User: What is the target?

Expert: It is an acetyltransferase from Phyllobacteriaceae, annotated as a ribosomal protein N-acetylase; the sequence may cover just one domain.

User: These are the starting sequences.

Target: MTDETVLETPRLLLRTWRDTDLDDLVWLHSQVQASRYLSITGQPWTRDEAAGRMRGWAEEYRLHGITKLKLQRREDARFVGRAGFSMFAATGQFELGYAIAPQFWGNGYATEIAAALANFFFDRRIGDHFIAFAHVDNATSLNVLEKIGMRFQHTGPMNGLEAHVYTMRSTDPRKR

Minibinder, 64 residues: MSEKDKKLLYERIFKSIKKFIPSLPEEEIRKSAKEMLELYVKEGSFSYAIEHEGKKHRFYWSEQ

Co-folded model of the target and the binder:
Amino acid sequence: MTDETVLETPRLLLRTWRDTDLDDLVWLHSQVQASRYLSITGQPWTRDEAAGRMRGWAEEYRLHGITKLKLQRREDARFVGRAGFSMFAATGQFELGYAIAPQFWGNGYATEIAAALANFFFDRRIGDHFIAFAHVDNATSLNVLEKIGMRFQHTGPMNGLEAHVYTMRSTDPRKR
Amino acid sequence: MSEKDKKLLYERIFKSIKKFIPSLPEEEIRKSAKEMLELYVKEGSFSYAIEHEGKKHRFYWSEQ
């Protein structure tokens, strides 16, 4: 896949994955918070699982013009995490997700990229709405979704832990 | 998906149903957990509803 910058913010770049990024992705999804909230078993992704997800995201990018992509800091190109949308196959809805590497927490990066992604999604007419999950014991994630203007929809288990389901529709007011 | 991973996922699904619907008979938990596992293996995610005692309980599962 050609190296491409898909979206820029004042401090961040959202870029397509390269094969050489696999080690960073494996490392990111081995972190405790990622394993707890993002893994179906609560266990770190194996290298094969991470590679499979990266291939699936590449296909979604070809189909939809967005997927979950590599997040870099503009000033030094450091790997910050990953963010974007993927299809929640069971419902046919796009799902917003992000994971920030722990050394970059506390800088507002999740909010910055999530707000930009919401605008990108509707400006490019990718769909008329998207969803996100925020686990009830993950206050940082709840704050991000509320800050970008998503609306609470209902509560239910996600990956075995209680989560709030949020939505944003094309007709909703957006925050920058 | 390895058989070991399927077993781990099944057990996690089972525990989730029991936690969130403790009055559901164990036979119904096993049936629903098996169906949820099969959906996950086939589609890579699920959104699955269990109706019990007039309430609808919706479970979501997906790699993120």

Where is the site?

Expert: It spans the target's loop around Ile40, a strand surface including Phe88 and Phe133, and the stretch from Pro157 to Glu162, with Arg53, Lys68 and Arg82 supplying positive charge. Nothing here is measured in a lab: every structure and effect is computed.

User: The binder's first strand lightly brushes target Phe88 and Ala90 through Phe46. True or false: changing phenylalanine 46 to tryptophan weakens binding.

Expert: True, it is predicted to bind less tightly. The larger ring gains no real contact, and neighbouring Ser45 loses its hydrogen bond to the target's Ala90 backbone. The bulk may disturb the local fit.

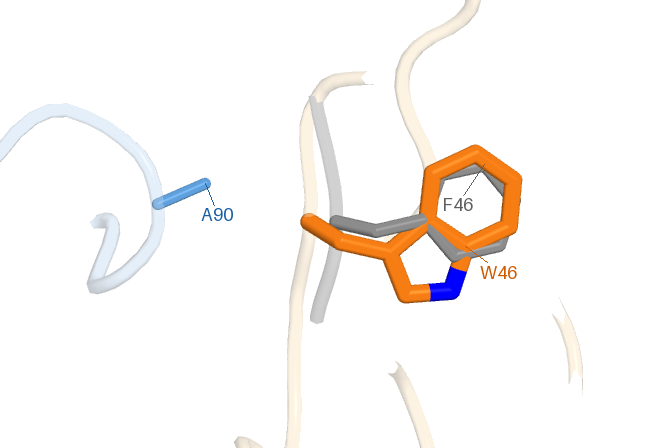
Phenylalanine 46 to tryptophan near target Ala90, with the old side chain gray, the new one orange and target residues blue. Dashes in these pictures mark polar contacts in a single prediction; the discussion ignores those that don't recur across predictions.

User: Would proline 25 to serine, glutamate 63 to serine and glutamine 64 to phenylalanine together help or hurt? All sit in binder loops. Pro25 has no lasting contact, Glu63 meets target Ile40, Trp45 and Arg53, and Gln64 meets Leu38, Met158, Lys68 and Arg82.

Expert: They help in the prediction, and this becomes the working design. Ser25 stays clear of the target, Ser63 hydrogen-bonds to its Trp45 and Arg53, and Phe64 adds packing against its Phe88, Glu95 and Phe133. No single edit can take the credit.

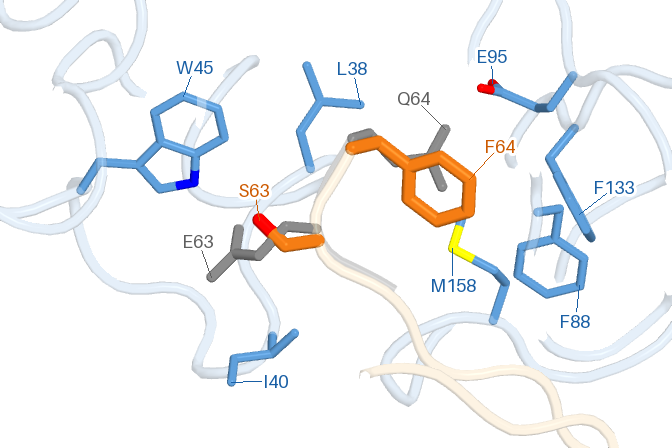
Glutamine 64 to phenylalanine and glutamate 63 to serine, with target Leu38, Trp45, Phe88 and Phe133.

User: Evaluate serine 63 to tyrosine, given those hydrogen bonds to target Trp45 and Arg53.

Expert: It probably matches the working design, which stays. Tyrosine lies against target Ile40, Trp45 and Arg53 and hydrogen-bonds to Glu49, but binder Phe64 loses hold of target Leu38. The gains and losses may cancel.

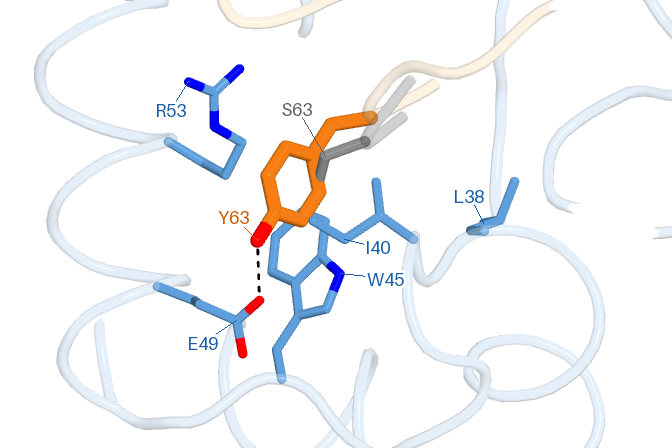
Serine 63 to tyrosine, with target Ile40, Trp45, Glu49 and Arg53.

User: Does combining phenylalanine 20 to methionine, tyrosine 40 to lysine and tyrosine 60 to methionine reduce binding? Phe20, in the first helix, touches target Pro157, Leu161 and Glu162; Tyr40, in the second, touches Ile40; Tyr60, in the second strand, contacts Phe88, Phe133 and Met158, among others.

Expert: Yes, predicted binding falls sharply, and no reliable arrangement of the complex emerges. Losing these aromatic rings probably removes too much packing, though their individual shares are unknown.

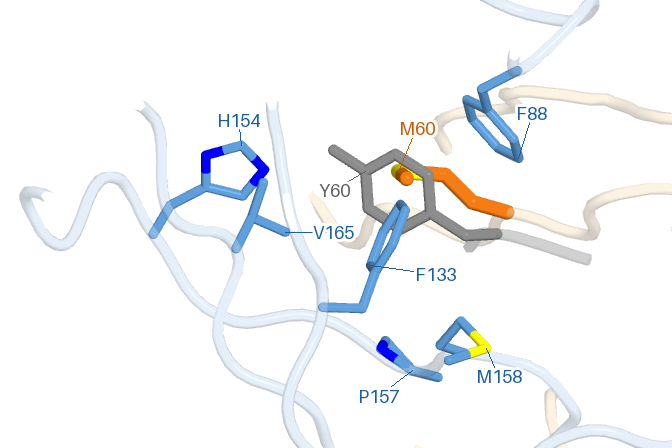
Tyrosine 60 to methionine, overlaid on the earlier design's pose, with target Phe88, Phe133 and Met158.

User: The binder's final residue rests against target Leu38, Phe88, Glu95, Phe133 and Met158. Does phenylalanine 64 to glycine enhance affinity?

Expert: Yes, predicted affinity rises, and the edit is kept. Gly64 gives up that packing, but its backbone hydrogen-bonds to target Lys68 as well as Arg82. Without a ring, the negatively charged chain end may settle more easily against these positive residues.

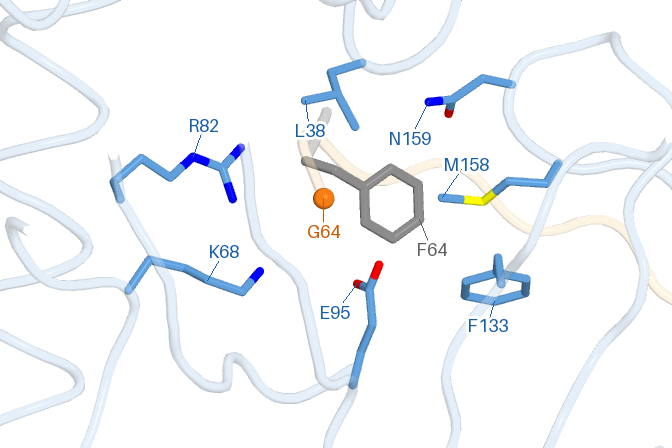
Phenylalanine 64 to glycine, with target Leu38, Lys68, Arg82 and Phe133.

User: Describe tyrosine 60 to histidine. The tyrosine now contacts target Phe88, Ile131, Phe133 and Met158, and pairs its backbone with Pro157 and Asn159.

Expert: Neutral, as predicted, so tyrosine stays. Histidine preserves the backbone pairing and the contacts with target Phe88 and Phe133. A smaller flat ring apparently suffices.

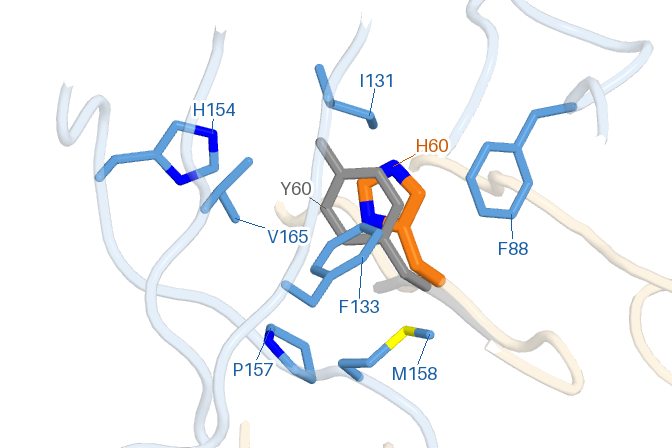
Tyrosine 60 to histidine, with target Phe88, Ile131, Phe133 and Met158.

User: True or false: leucine 9 to methionine, glutamate 43 to serine and phenylalanine 46 to glycine together weaken binding. Leu9, in the first helix, touches target Ile40; Glu43, in the second, touches Ala89; Phe46 grazes Phe88.

Expert: True, predicted binding is far weaker, with no dependable placement of the binder. Glycine may destabilize the binder's strand, but this variant cannot separate the edits.

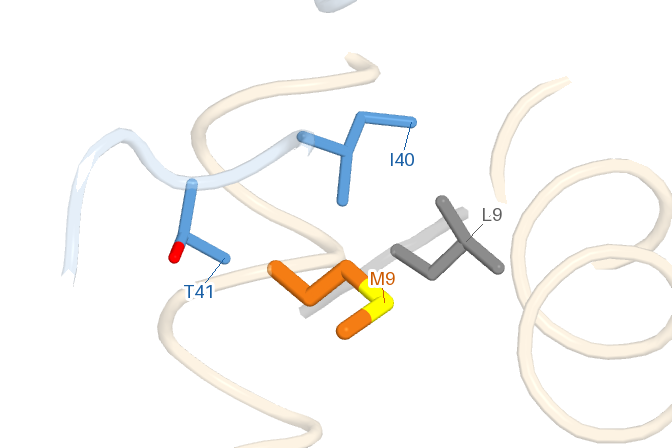
Leucine 9 to methionine, with target Ile40 and Thr41.

User: Would serine 45 to threonine help or hurt? This binder loop residue lies against target Phe88.

Expert: Neither, really, in the prediction, so serine remains. Threonine keeps that contact, suggesting there is room for its methyl group but little reward.

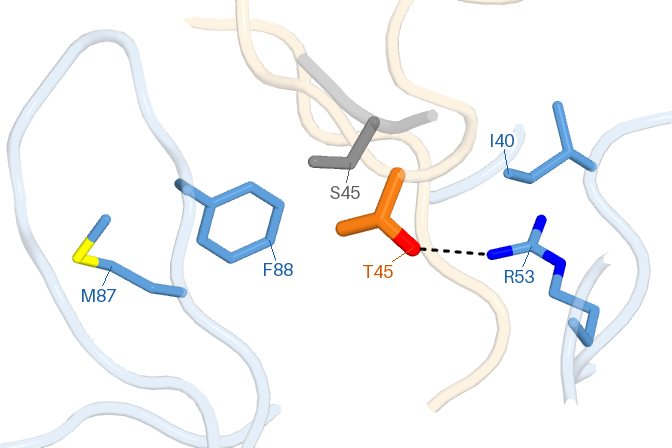
Serine 45 to threonine, with target Arg53 and Phe88.

User: Evaluate tyrosine 60 to aspartate, replacing the ring that meets target Phe88, Ile131, Phe133 and Met158.

Expert: It probably underperforms the working design. The backbone pairing survives, but contact with target Ile131 and Phe133 disappears. A short, charged side chain likely suits this nonpolar patch poorly.

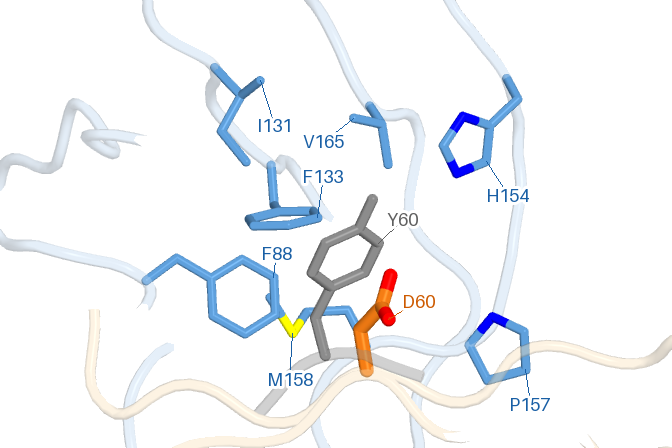
Tyrosine 60 to aspartate, with target Phe88, Ile131, Phe133 and Met158.

User: Binder Phe20 currently leans on target Pro157 and Glu162. Does phenylalanine 20 to valine reduce binding?

Expert: No, predicted binding holds, though the edit is not adopted. Valine still touches target Pro157, so a modest nonpolar contact may be enough.

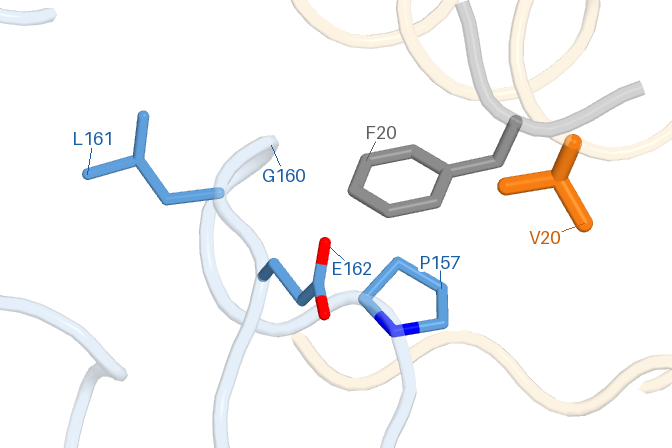
Phenylalanine 20 to valine, with target Pro157 and Glu162.

User: Binder Glu43 rests on target Ala89. Does glutamate 43 to arginine enhance affinity?

Expert: No, predicted affinity is diminished. Arginine only skims that alanine, and hydrogen bonds vanish between binder Tyr40 and target Arg53, and between binder Ser62 and target Glu95. The charge reversal may subtly shift the fit.

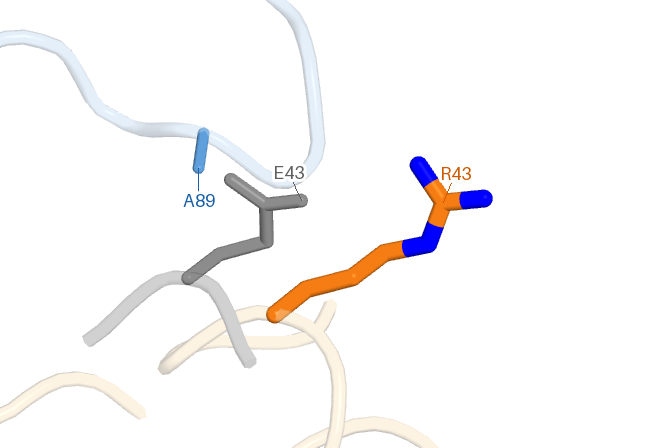
Glutamate 43 to arginine beside target Ala89.

User: What comes of leucine 9 to methionine alone? The leucine touches target Ile40.

Expert: Improvement, as computed, and it joins the working design. Methionine reaches both Ile40 and Thr41 on the target, probably because its longer, flexible chain follows the loop better. Binder Ser45 also gains a hydrogen bond to target Arg53. The earlier combined loss therefore likely arises from the edits at 43 or 46.

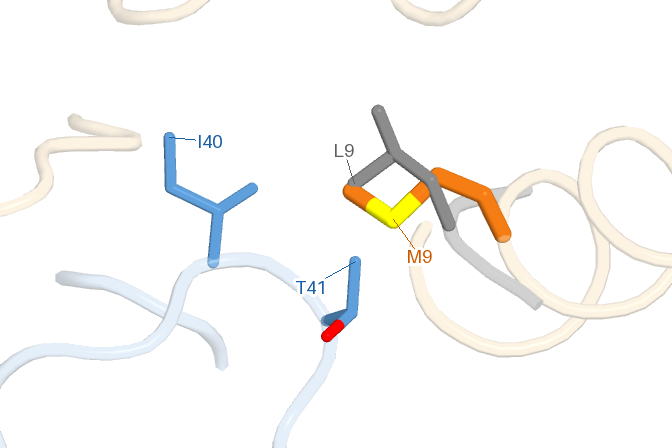
Leucine 9 to methionine, with target Ile40 and Thr41.

User: True or false: tyrosine 60 to leucine weakens binding. The tyrosine still sits against target Phe88, Ile131, Phe133 and Met158.

Expert: True, and the predicted loss is large. Leucine retains the backbone pairing but, of those residues, reaches only Met158. Since histidine is tolerated and aspartate is not, a flat ring seems to matter more than hydrophobicity alone.

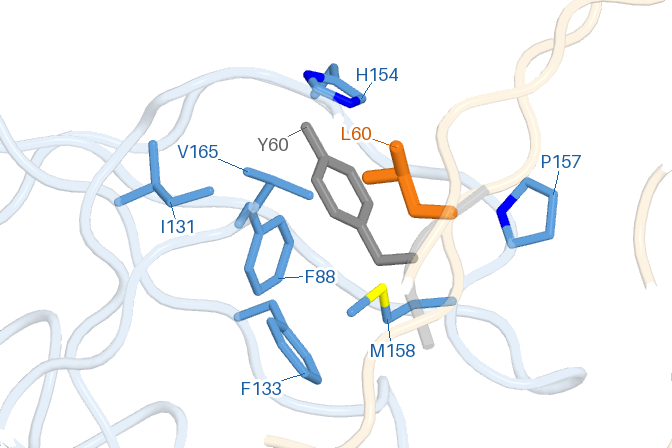
Tyrosine 60 to leucine, with target Phe88, Ile131, Phe133 and Met158.

User: Would phenylalanine 20 to histidine help or hurt? The phenylalanine now covers target Pro157, Leu161 and Glu162.

Expert: It is predicted to hurt badly. Histidine keeps only the proline contact. Valine does the same without penalty in the previous working design, so polarity is a likelier culprit than size.

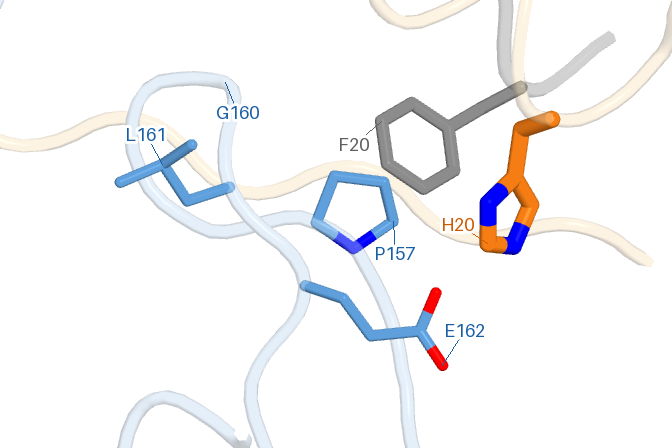
Phenylalanine 20 to histidine, with target Pro157, Leu161 and Glu162.

User: Evaluate serine 63 to alanine. The serine now touches target Trp45, and its backbone hydrogen-bonds to Arg82.

Expert: It probably falls far below the working design. Alanine loses both interactions and touches target Arg53 instead. Serine and the tolerated tyrosine each carry a hydroxyl, which may help position the tail, although the current serine shows no side-chain hydrogen bond to the target.

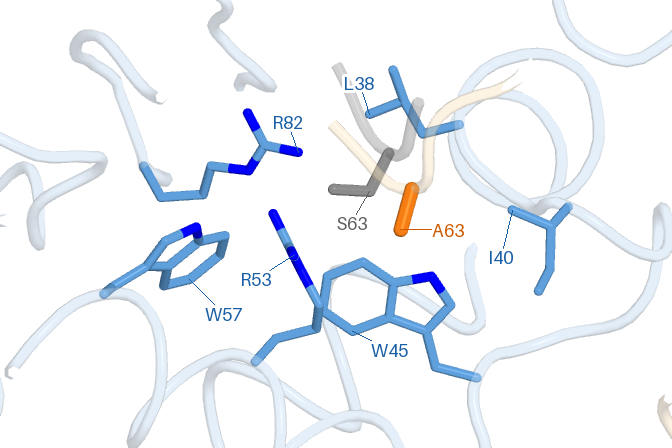
Serine 63 to alanine, with target Trp45, Arg53 and Arg82.

User: Binder Ser47, in the first strand, sits against target Phe88. Does serine 47 to arginine reduce binding?

Expert: Yes, steeply, according to the prediction. The binder shifts position, the arginine merely brushes target Ala90, and binder Met9 leaves the target's Ile40 loop. There is probably no room for such a long, charged side chain.

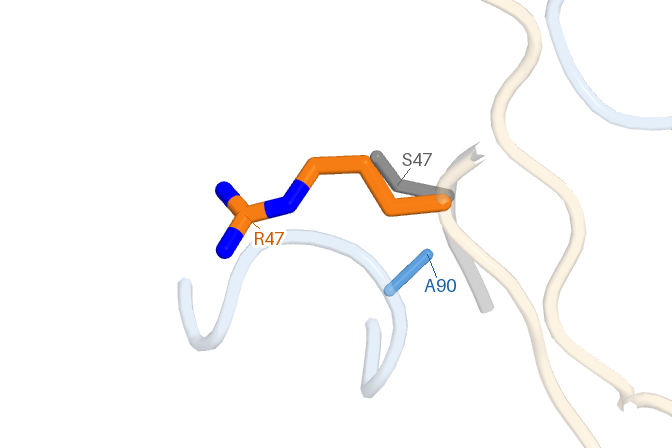
Serine 47 to arginine near target Ala90, with the old binder overlaid on the new pose.

User: Binder Ser45 hydrogen-bonds to target Arg53. Does serine 45 to aspartate enhance affinity?

Expert: No, predicted affinity is comparable, so serine stays. Aspartate forms a salt bridge with that arginine but also approaches the target's negative Glu95. Repulsion may offset the attraction.

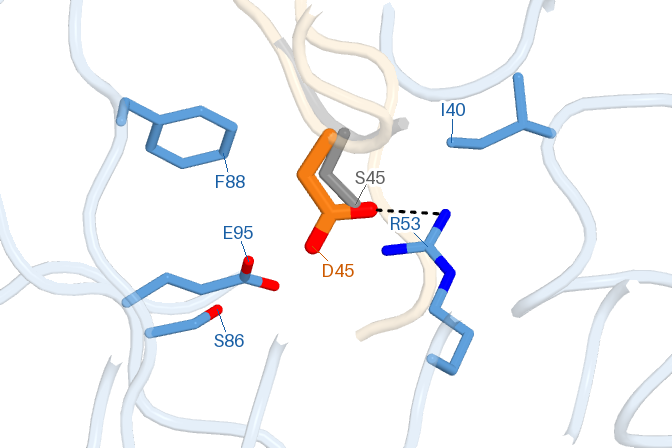
Serine 45 to aspartate, with target Arg53 and Glu95.

User: Describe serine 62 to methionine. This tail serine touches target Phe88 and hydrogen-bonds to Glu95 and, through its backbone, Asn159.

Expert: Decline, and a large predicted one. Methionine adds packing against target Phe133 and Met158 but loses the hydrogen bond to Glu95, while binder contacts with the Ile40 loop loosen. Its bulk may crowd the site and deprive the glutamate of a polar partner.

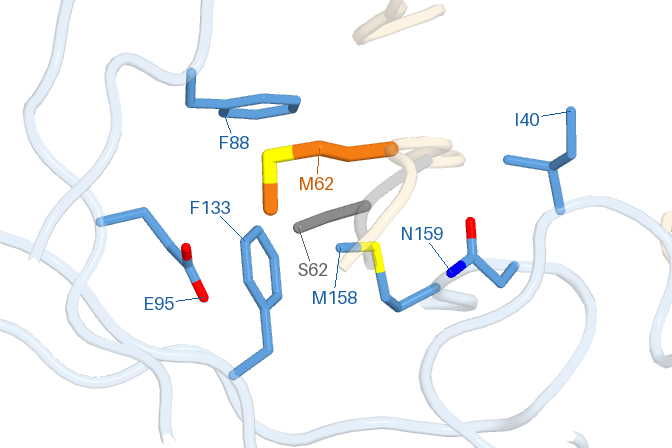
Serine 62 to methionine, with target Phe88, Glu95, Phe133 and Met158.

User: Binder Arg12, in the first helix, touches target Thr41 and hydrogen-bonds to the backbones of Ile40 and Asn159. True or false: arginine 12 to glutamate weakens binding.

Expert: True, predicted binding is much weaker. Glutamate just rests against target Ile40. It cannot donate hydrogen bonds to backbone carbonyls, which likely explains the loss of the bridge between the two target loops.

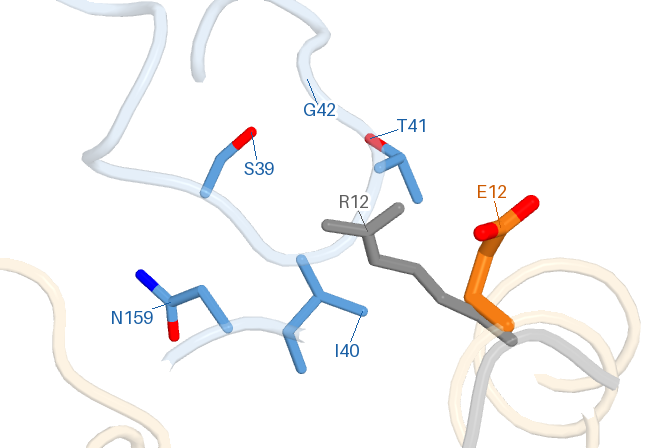
Arginine 12 to glutamate, with target Ile40, Thr41 and Asn159.

User: Which design is best overall?

Expert: The working design with leucine 9 to methionine, proline 25 to serine, glutamate 63 to serine and glutamine 64 to glycine. It is predicted to bind far better than the start, with a confidently modelled interface.

Final sequence: MSEKDKKLMYERIFKSIKKFIPSLSEEEIRKSAKEMLELYVKEGSFSYAIEHEGKKHRFYWSSG

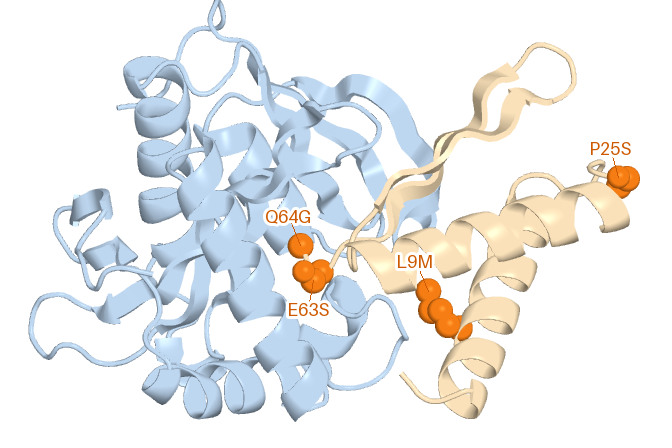
The final complex, with the target pale blue, the binder pale orange and side chains differing from the start as orange spheres.

User: What does this target want from a binder?

Expert: The predictions favor a flat ring at binder position 60 against target Phe88 and Phe133, on a strand paired with Pro157 and Asn159. In the first helix, they favor methionine at 9 on the target's Ile40 loop, arginine at 12 bridging target backbones, and a nonpolar residue at 20 over Pro157.

The tail fares best with serine at 62 facing target Glu95, serine or possibly tyrosine at 63, and a terminal glycine beside target Lys68 and Arg82. Binder position 45 accepts several small polar residues.

The predictions disfavor bulk at binder positions 47, 62 and 64, tryptophan at 46, arginine at 43, glutamate at 12, histidine at 20, alanine at 63, and leucine or aspartate at 60. Extra contacts alone do not reliably improve predicted binding.